Designing a minibinder against a SocA-like Panacea domain

A tryptophan, presenting its broad indole ring from a helix, marks the binding site on our target, the antitoxin SocA-like Panacea domain-containing protein from Bacillota. Every structure and binding outcome described here is computed rather than measured.

Target sequence: MYSAKELSKYIINKCTIDEEYISNLQLQKILFYIQEYYLKKEKRAIFADEIYAWQFGPVVPEVYYEFCGYGAMPIYNEYNVEIDNEDRRIIDNIIEAKRAMKPWQLVEETHKKNGAWDRVYNQGRGNKQLIPIEYIEEY

Starting binder, 89 residues: MARRLVRLLLMWRRIASQQTVEAFERRARRQYGTFTENQKKVIKLFSKLSRAPEGDVDAVADEILDLVTSYSDKEIERILDRIFSLLTQ

Backbone model:
Amino acid sequence: MYSAKELSKYIINKCTIDEEYISNLQLQKILFYIQEYYLKKEKRAIFADEIYAWQFGPVVPEVYYEFCGYGAMPIYNEYNVEIDNEDRRIIDNIIEAKRAMKPWQLVEETHKKNGAWDRVYNQGRGNKQLIPIEYIEEY
Amino acid sequence: MARRLVRLLLMWRRIASQQTVEAFERRARRQYGTFTENQKKVIKLFSKLSRAPEGDVDAVADEILDLVTSYSDKEIERILDRIFSLLTQ
């Protein structure tokens, strides 16, 4: 199991090496999709950090604040983060698929009606509240 | 794509706080010279939609749909890109 910060650095490093940079908003959605994959397909969390329902989708706050200095600009930096070969194959596929999407498409997908985010956000009443991992696994 | 644009703008109206709308409008004013004429029209209507009382929302949404129905998918994507960027900068 990794921290969300470790995974975020791996994601940023891969996108930097590939010269296909992503913003903080895209990073948050990619983290969400990675966790969703493992919860649904592997029946386990890949990171323990909690995900919260923010205005523009699911967010890991500690990771958001790590990279908020970039604002909305592309993040680029090189990191040396070790990921098991089996996990790397899965995670790389998710990164490559999701970074090719426009940021507003990622927001649209994570906002789907009756999805995990939507159930917590509750038209603003649940702004910045925890998204239970059970919701991410089920919805 | 025209209906998808309207659906997305309605969603963004619903989730945007007053502070988010104010920041959007400030950024739009500063960047006005960089917009195409079609972008200017839709940005203005989105500002109107964002401030519209609930009873007027459908009428403004219809106005946007009528405007963008003739736009190509590529132009609609560029408009969505621009508005989303202004909302989230």

Binder helices 1 and 5 meet around that tryptophan, Trp104, while the end of helix 1 and the start of helix 2 reach the target loop bearing Gln55 and Phe56. Each design mutates the best binder so far, called the parent sequence, and only improvements are carried forward.

1. Are p.Leu80Ala and p.Gln89Ser tolerated without loss of affinity? Prediction: No, affinity falls. In helix 5, Ala80 still meets target Trp104 but offers less hydrophobic surface than leucine, a plausible cost. The binder's last residue also stops grazing target Ala72, and its Arg7 loses a salt bridge to target Glu108.

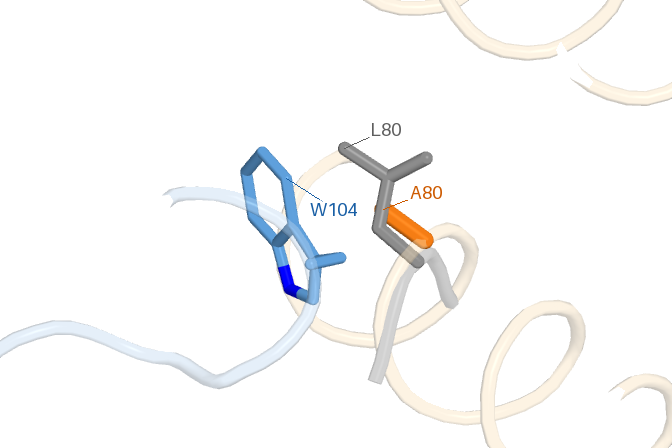
The p.Leu80Ala mutation beside target Trp104, with the old side chain gray, the new one orange and the target blue. Here and below, any dashes link polar atoms that lie close in one sampled model; the description keeps to bonds found in a majority of the models.

2. Statement: p.Ala16Leu with p.Lys44Ala would impair recognition of the target. True? Prediction: Not true; recognition would improve, and this becomes the parent sequence. Loop residue Ala16 only brushes target Gln55, whereas leucine rests against both Gln55 and Phe56. Binder Ser17 takes over the backbone hydrogen bond to Gln55 from Ile15, which now bonds to target Tyr121, and the Arg7 salt bridge disappears. Position 44 makes no steady contact, so leucine is the likelier contributor, though it is not tested alone.

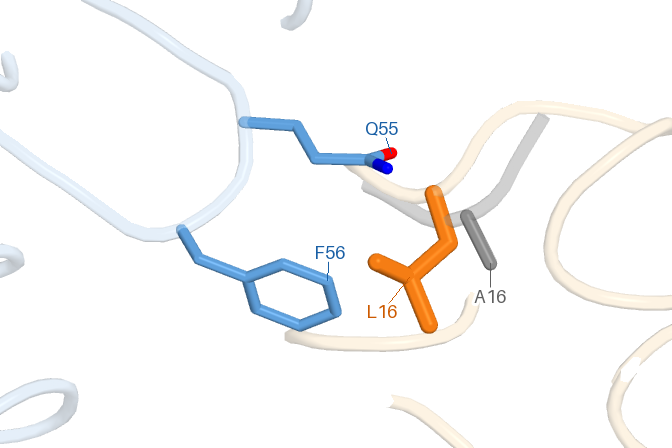
The p.Ala16Leu mutation beside target Gln55 and Phe56.

3. How would you characterise the impact of p.Ser85Ala on the bound state? Prediction: It is essentially unaltered, and the parent sequence stays. Neither side chain at this helix 5 position steadily touches the target.

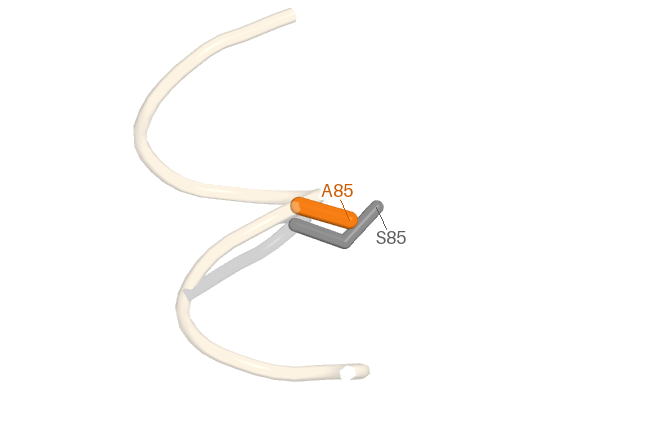
The p.Ser85Ala mutation, with no target residue close enough to draw.

4. Can the binder take p.Ser17Asp and p.Phe84Ser without losing affinity? Prediction: No, affinity falls sharply. Phe84, in helix 5, nestles among target Leu25, Phe56, Pro103, Trp104 and Val107, while serine merely skims Pro103 and Trp104. Since Asp17 keeps the backbone bond to target Gln55, the emptied hydrophobic pocket is the probable cause.

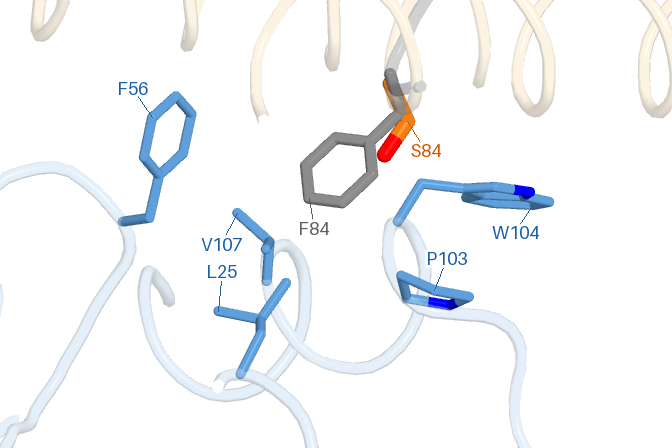
The p.Phe84Ser mutation among target Leu25, Phe56, Pro103, Trp104 and Val107.

5. Statement: p.Glu77Ala, p.Leu80Met and p.Phe84Met would impair recognition. True? Prediction: True, recognition would suffer. Met84 misses target Leu25 and Phe56, suggesting that a flexible chain fills the pocket less well than a ring. Met80 still meets target Trp104, but Ala77 no longer grazes Lys102. Binder Met1 also replaces Trp12 against Trp104.

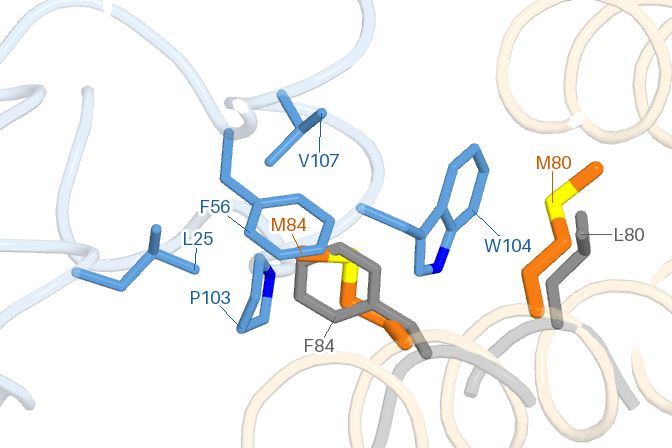
The p.Phe84Met and p.Leu80Met mutations among target Leu25, Phe56, Pro103, Trp104 and Val107.

6. What does p.Met11Gln do to the bound state? Prediction: It is stabilised, giving a new parent sequence. Met11, in helix 1, lies against target His111, whereas glutamine only brushes His111 and Trp117. A polar amide may suit this spot better, but the contacts alone do not explain the gain.

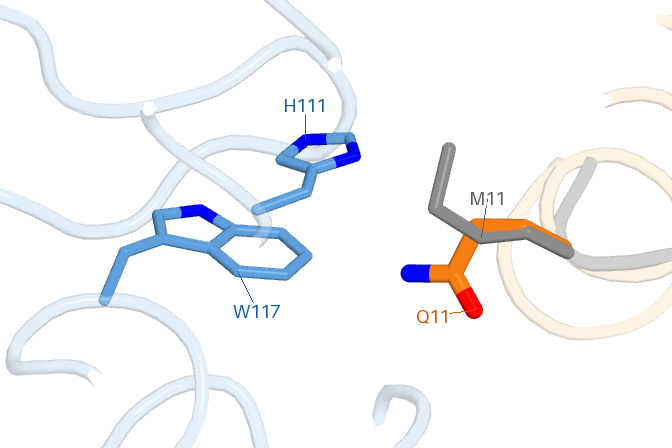
The p.Met11Gln mutation beside target His111 and Trp117.

7. Is p.Ser17Gln tolerated without loss of affinity? Prediction: No, affinity drops. The binder loop lets go of target Gln55 at both Leu16 and the backbone of residue 17, while Ile15 shifts from target Tyr121 to Gln55 and Phe56. Serine and aspartate both preserve that backbone bond, so the longer side chain may reshape the loop.

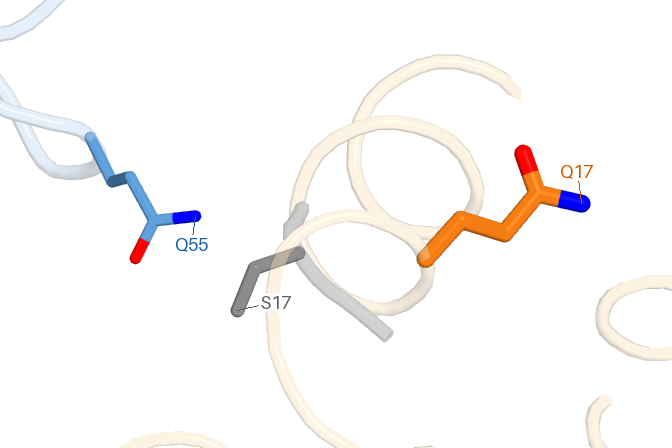
The p.Ser17Gln mutation beside target Gln55.

8. Statement: p.Ile15Leu would impair recognition. True? Prediction: True, it would be impaired. At the end of helix 1, leucine touches target Gln55 and Phe56 as well as Tyr121, and its backbone bond moves from Tyr121 to Gln55. Binder Leu16 and Ser17 lose their hold on that target loop, so leucine seems to gain at its neighbours' expense.

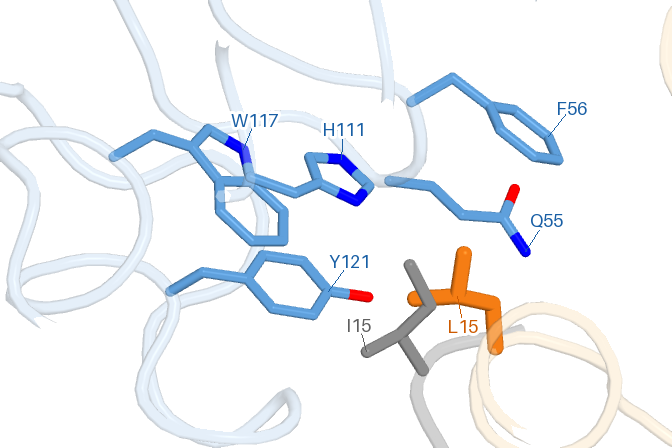
The p.Ile15Leu mutation among target Gln55, Phe56, His111, Trp117 and Tyr121.

9. How do p.Arg4Tyr, p.Leu8Arg and p.Trp12Arg affect the bound state? Prediction: It is greatly destabilised. All three original helix 1 residues lean on target Trp104, with Leu8 also touching target Glu108 and Arg4 forming a salt bridge to it. The mutant cannot be placed reliably, so its contacts are unknown, but adding charges to a hydrophobic face is plausibly costly.

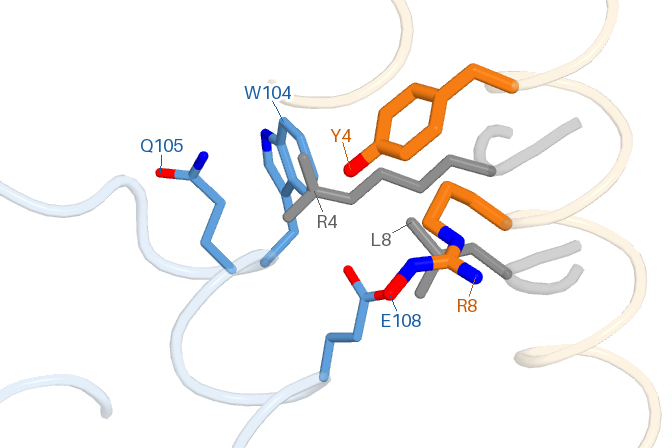
The p.Arg4Tyr and p.Leu8Arg mutations beside target Trp104, Gln105 and Glu108.

10. Are p.Glu22Ser, p.Tyr32Arg and p.Ile83Val tolerated without loss of affinity? Prediction: Yes, affinity even improves, and all three join the parent sequence. Positions 22 and 32 in helix 2 and 83 in helix 5 have no steady target contact before or after, leaving the gain unexplained.

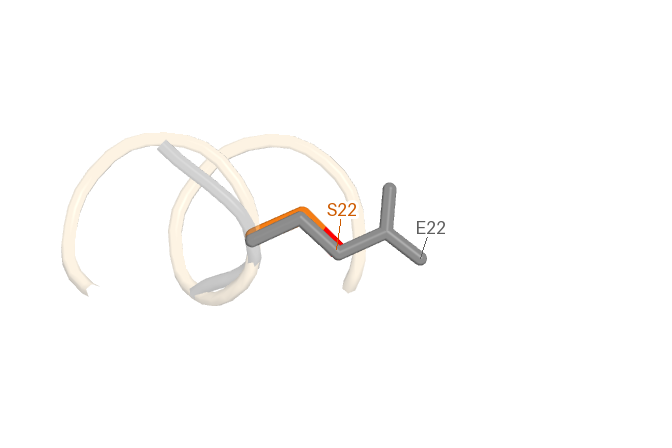
The p.Glu22Ser mutation, with no target residue near enough to show.

11. Statement: p.Ser50Leu, p.Leu65Gln and p.Asp66Ala would impair recognition. True? Prediction: Not true; recognition would improve, and this becomes the parent sequence. Neither the old nor the new residues, in helices 3 and 4, engage the target steadily. An effect on the binder's own fold is possible.

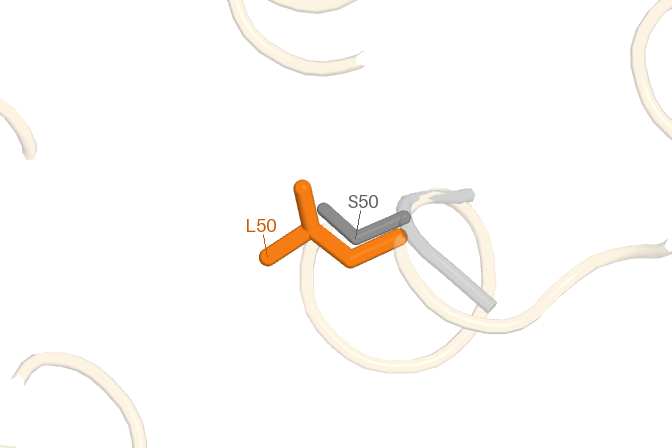
The p.Ser50Leu mutation, with no target residue within drawing range.

12. How would you characterise the impact of p.Gln11Ala and p.Phe84Tyr? Prediction: The bound state is strongly destabilised. Tyr84 keeps target Leu25, Pro103 and Trp104 but loses Phe56 and Val107, perhaps because its hydroxyl fits the nonpolar pocket poorly. Ala11 gives up a light touch on target His111, which may also matter, and binder Ile15 gains target Trp117.

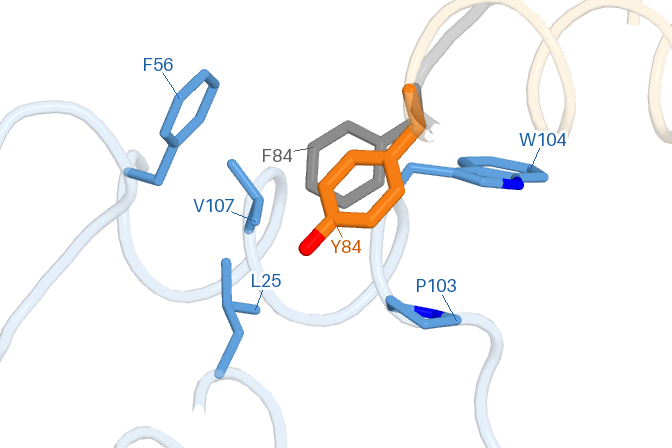
The p.Phe84Tyr mutation among target Leu25, Phe56, Pro103, Trp104 and Val107.

13. Does affinity hold with p.Met1Val and p.Thr20Ser? Prediction: No, it falls steeply. In helix 2, Ser20 keeps the hydrogen bond to target Gln55, but neither it nor binder Leu16 now rests against that residue, and Ile15 moves onto target Gln55 and Phe56. Threonine's methyl may brace this region, although position 1 also loses its slight contact with target Trp104.

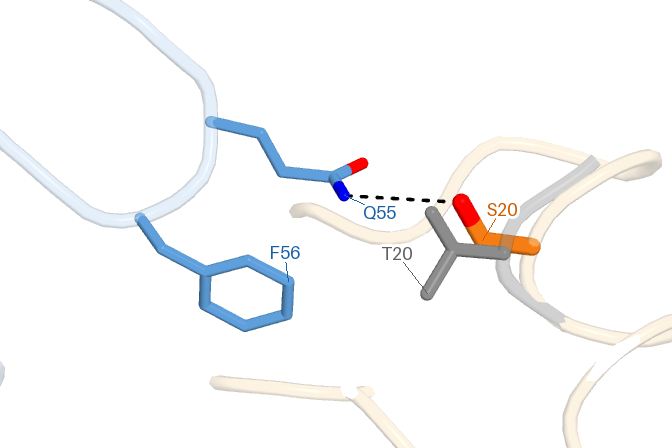
The p.Thr20Ser mutation beside target Gln55 and Phe56.

14. Statement: p.Met1Lys, p.Arg7Gln and p.Leu8Phe would impair recognition. True? Prediction: True, and severely. Gln7 removes the salt bridge to target Glu108, present again in the parent sequence. Phe8 retains leucine's contacts with target Trp104 and Glu108, but binder residues 1 and 4 leave Trp104. Lost charge and crowding could both contribute.

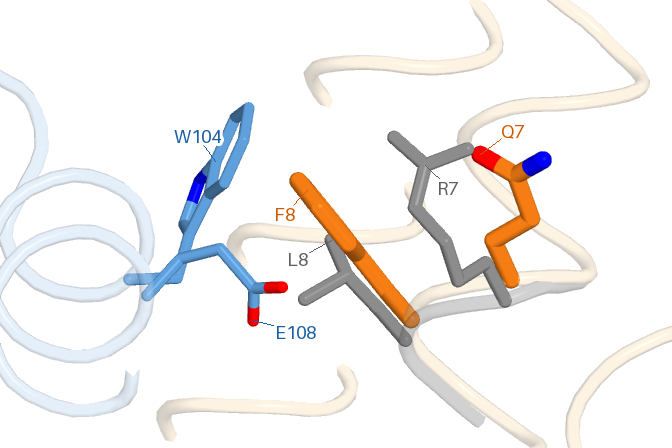
The p.Leu8Phe and p.Arg7Gln mutations beside target Trp104 and Glu108.

15. What is the impact of p.Leu87Ile on the bound state? Prediction: It is destabilised. Leu87, in helix 5, only grazes target Phe56. Isoleucine presses against that ring while binder Phe84 loses contact with it, apparently a poor exchange.

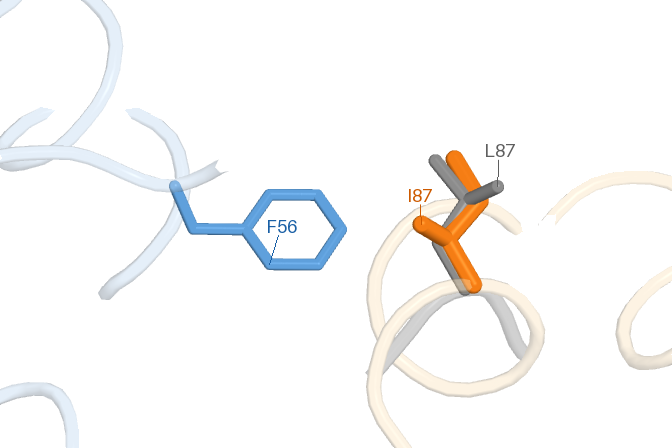
The p.Leu87Ile mutation beside target Phe56.

16. Are p.Gln11Met and p.Leu87Ser tolerated? Prediction: No, much affinity is lost. Met11 restores the closer contact with target His111, undoing the favourable change of design 6, and Ser87 no longer reaches target Phe56. Both may share the cost.

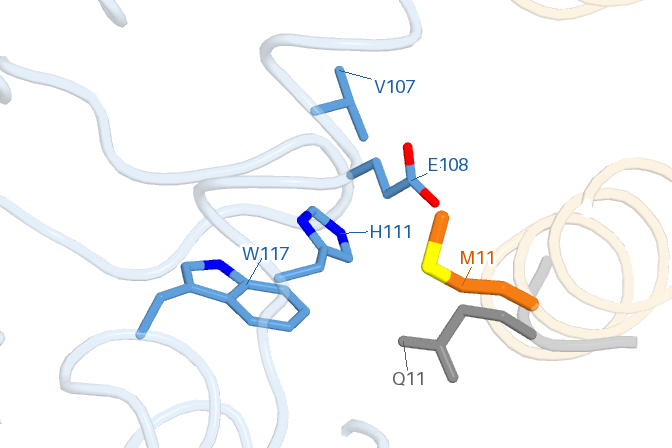
The p.Gln11Met mutation among target Val107, Glu108, His111 and Trp117.

17. Statement: p.Glu77Trp would impair recognition. True? Prediction: True, recognition would weaken. Glu77, in helix 5, lightly touches target Lys102 and Trp104, while tryptophan lies against both and Gln105. The added surface may not repay the loss of a negative charge near the lysine.

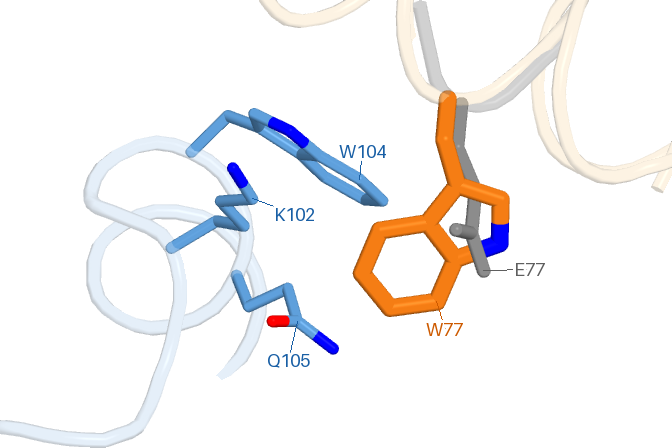
The p.Glu77Trp mutation beside target Lys102, Trp104 and Gln105.

18. How do p.Leu80Tyr and p.Asp81Thr affect the bound state? Prediction: It is greatly destabilised. Asp81 forms a salt bridge with target Lys102 and a hydrogen bond to Trp104, whereas threonine only skims Trp104. Binder Glu77 picks up the bridge, evidently without making up the loss. Tyr80 still meets Trp104, but its bulk may help explain why binder Trp12 and Phe84 lose target Trp104 and Phe56, respectively.

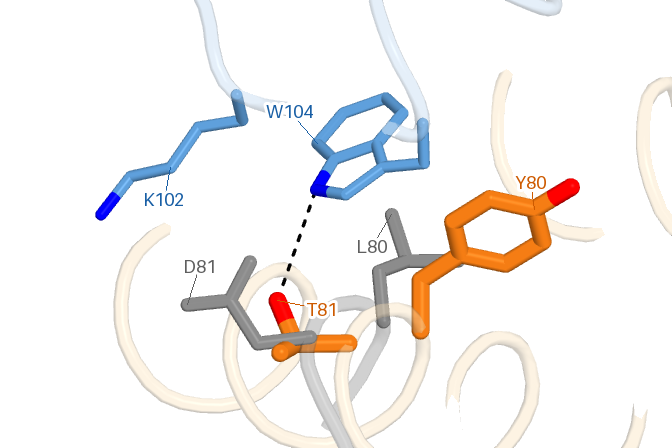
The p.Asp81Thr and p.Leu80Tyr mutations beside target Lys102 and Trp104.

The best overall is design 11, which accumulates the mutations of designs 2, 6, 10 and 11. It is predicted to bind far better than the starting binder, with a confidently modelled interface.

Final sequence: MARRLVRLLLQWRRILSQQTVSAFERRARRQRGTFTENQKKVIALFSKLLRAPEGDVDAVADEIQALVTSYSDKEIERILDRVFSLLTQ

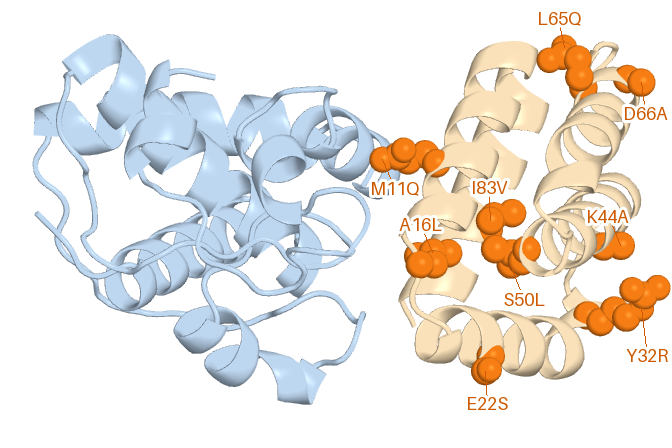
The final complex, with the target pale blue, the binder pale orange and side chains that differ from the start as orange spheres.

The predictions favour a binder that surrounds target Trp104 with Arg4, Leu8, Trp12 and Leu80, and fills the adjoining hydrophobic pocket with phenylalanine at position 84. Complementary charges flank this core: binder Arg4 and Arg7 face target Glu108, and binder Asp81 faces target Lys102, with Glu77 nearby.

At target Gln55 and Phe56, they favour hydrophobic Leu16, short Ser17 and threonine at position 20, with binder Thr88 also resting on Phe56. Binder Ile15 suits target Tyr121, and glutamine is preferred to methionine at position 11.

They disfavour replacing Phe84, putting charges on the hydrophobic face of helix 1, or removing the binder's salt-bridging residues. They also disfavour extra contact at positions 15, 77 or 87 that costs a charge or a neighbour's hold on the target.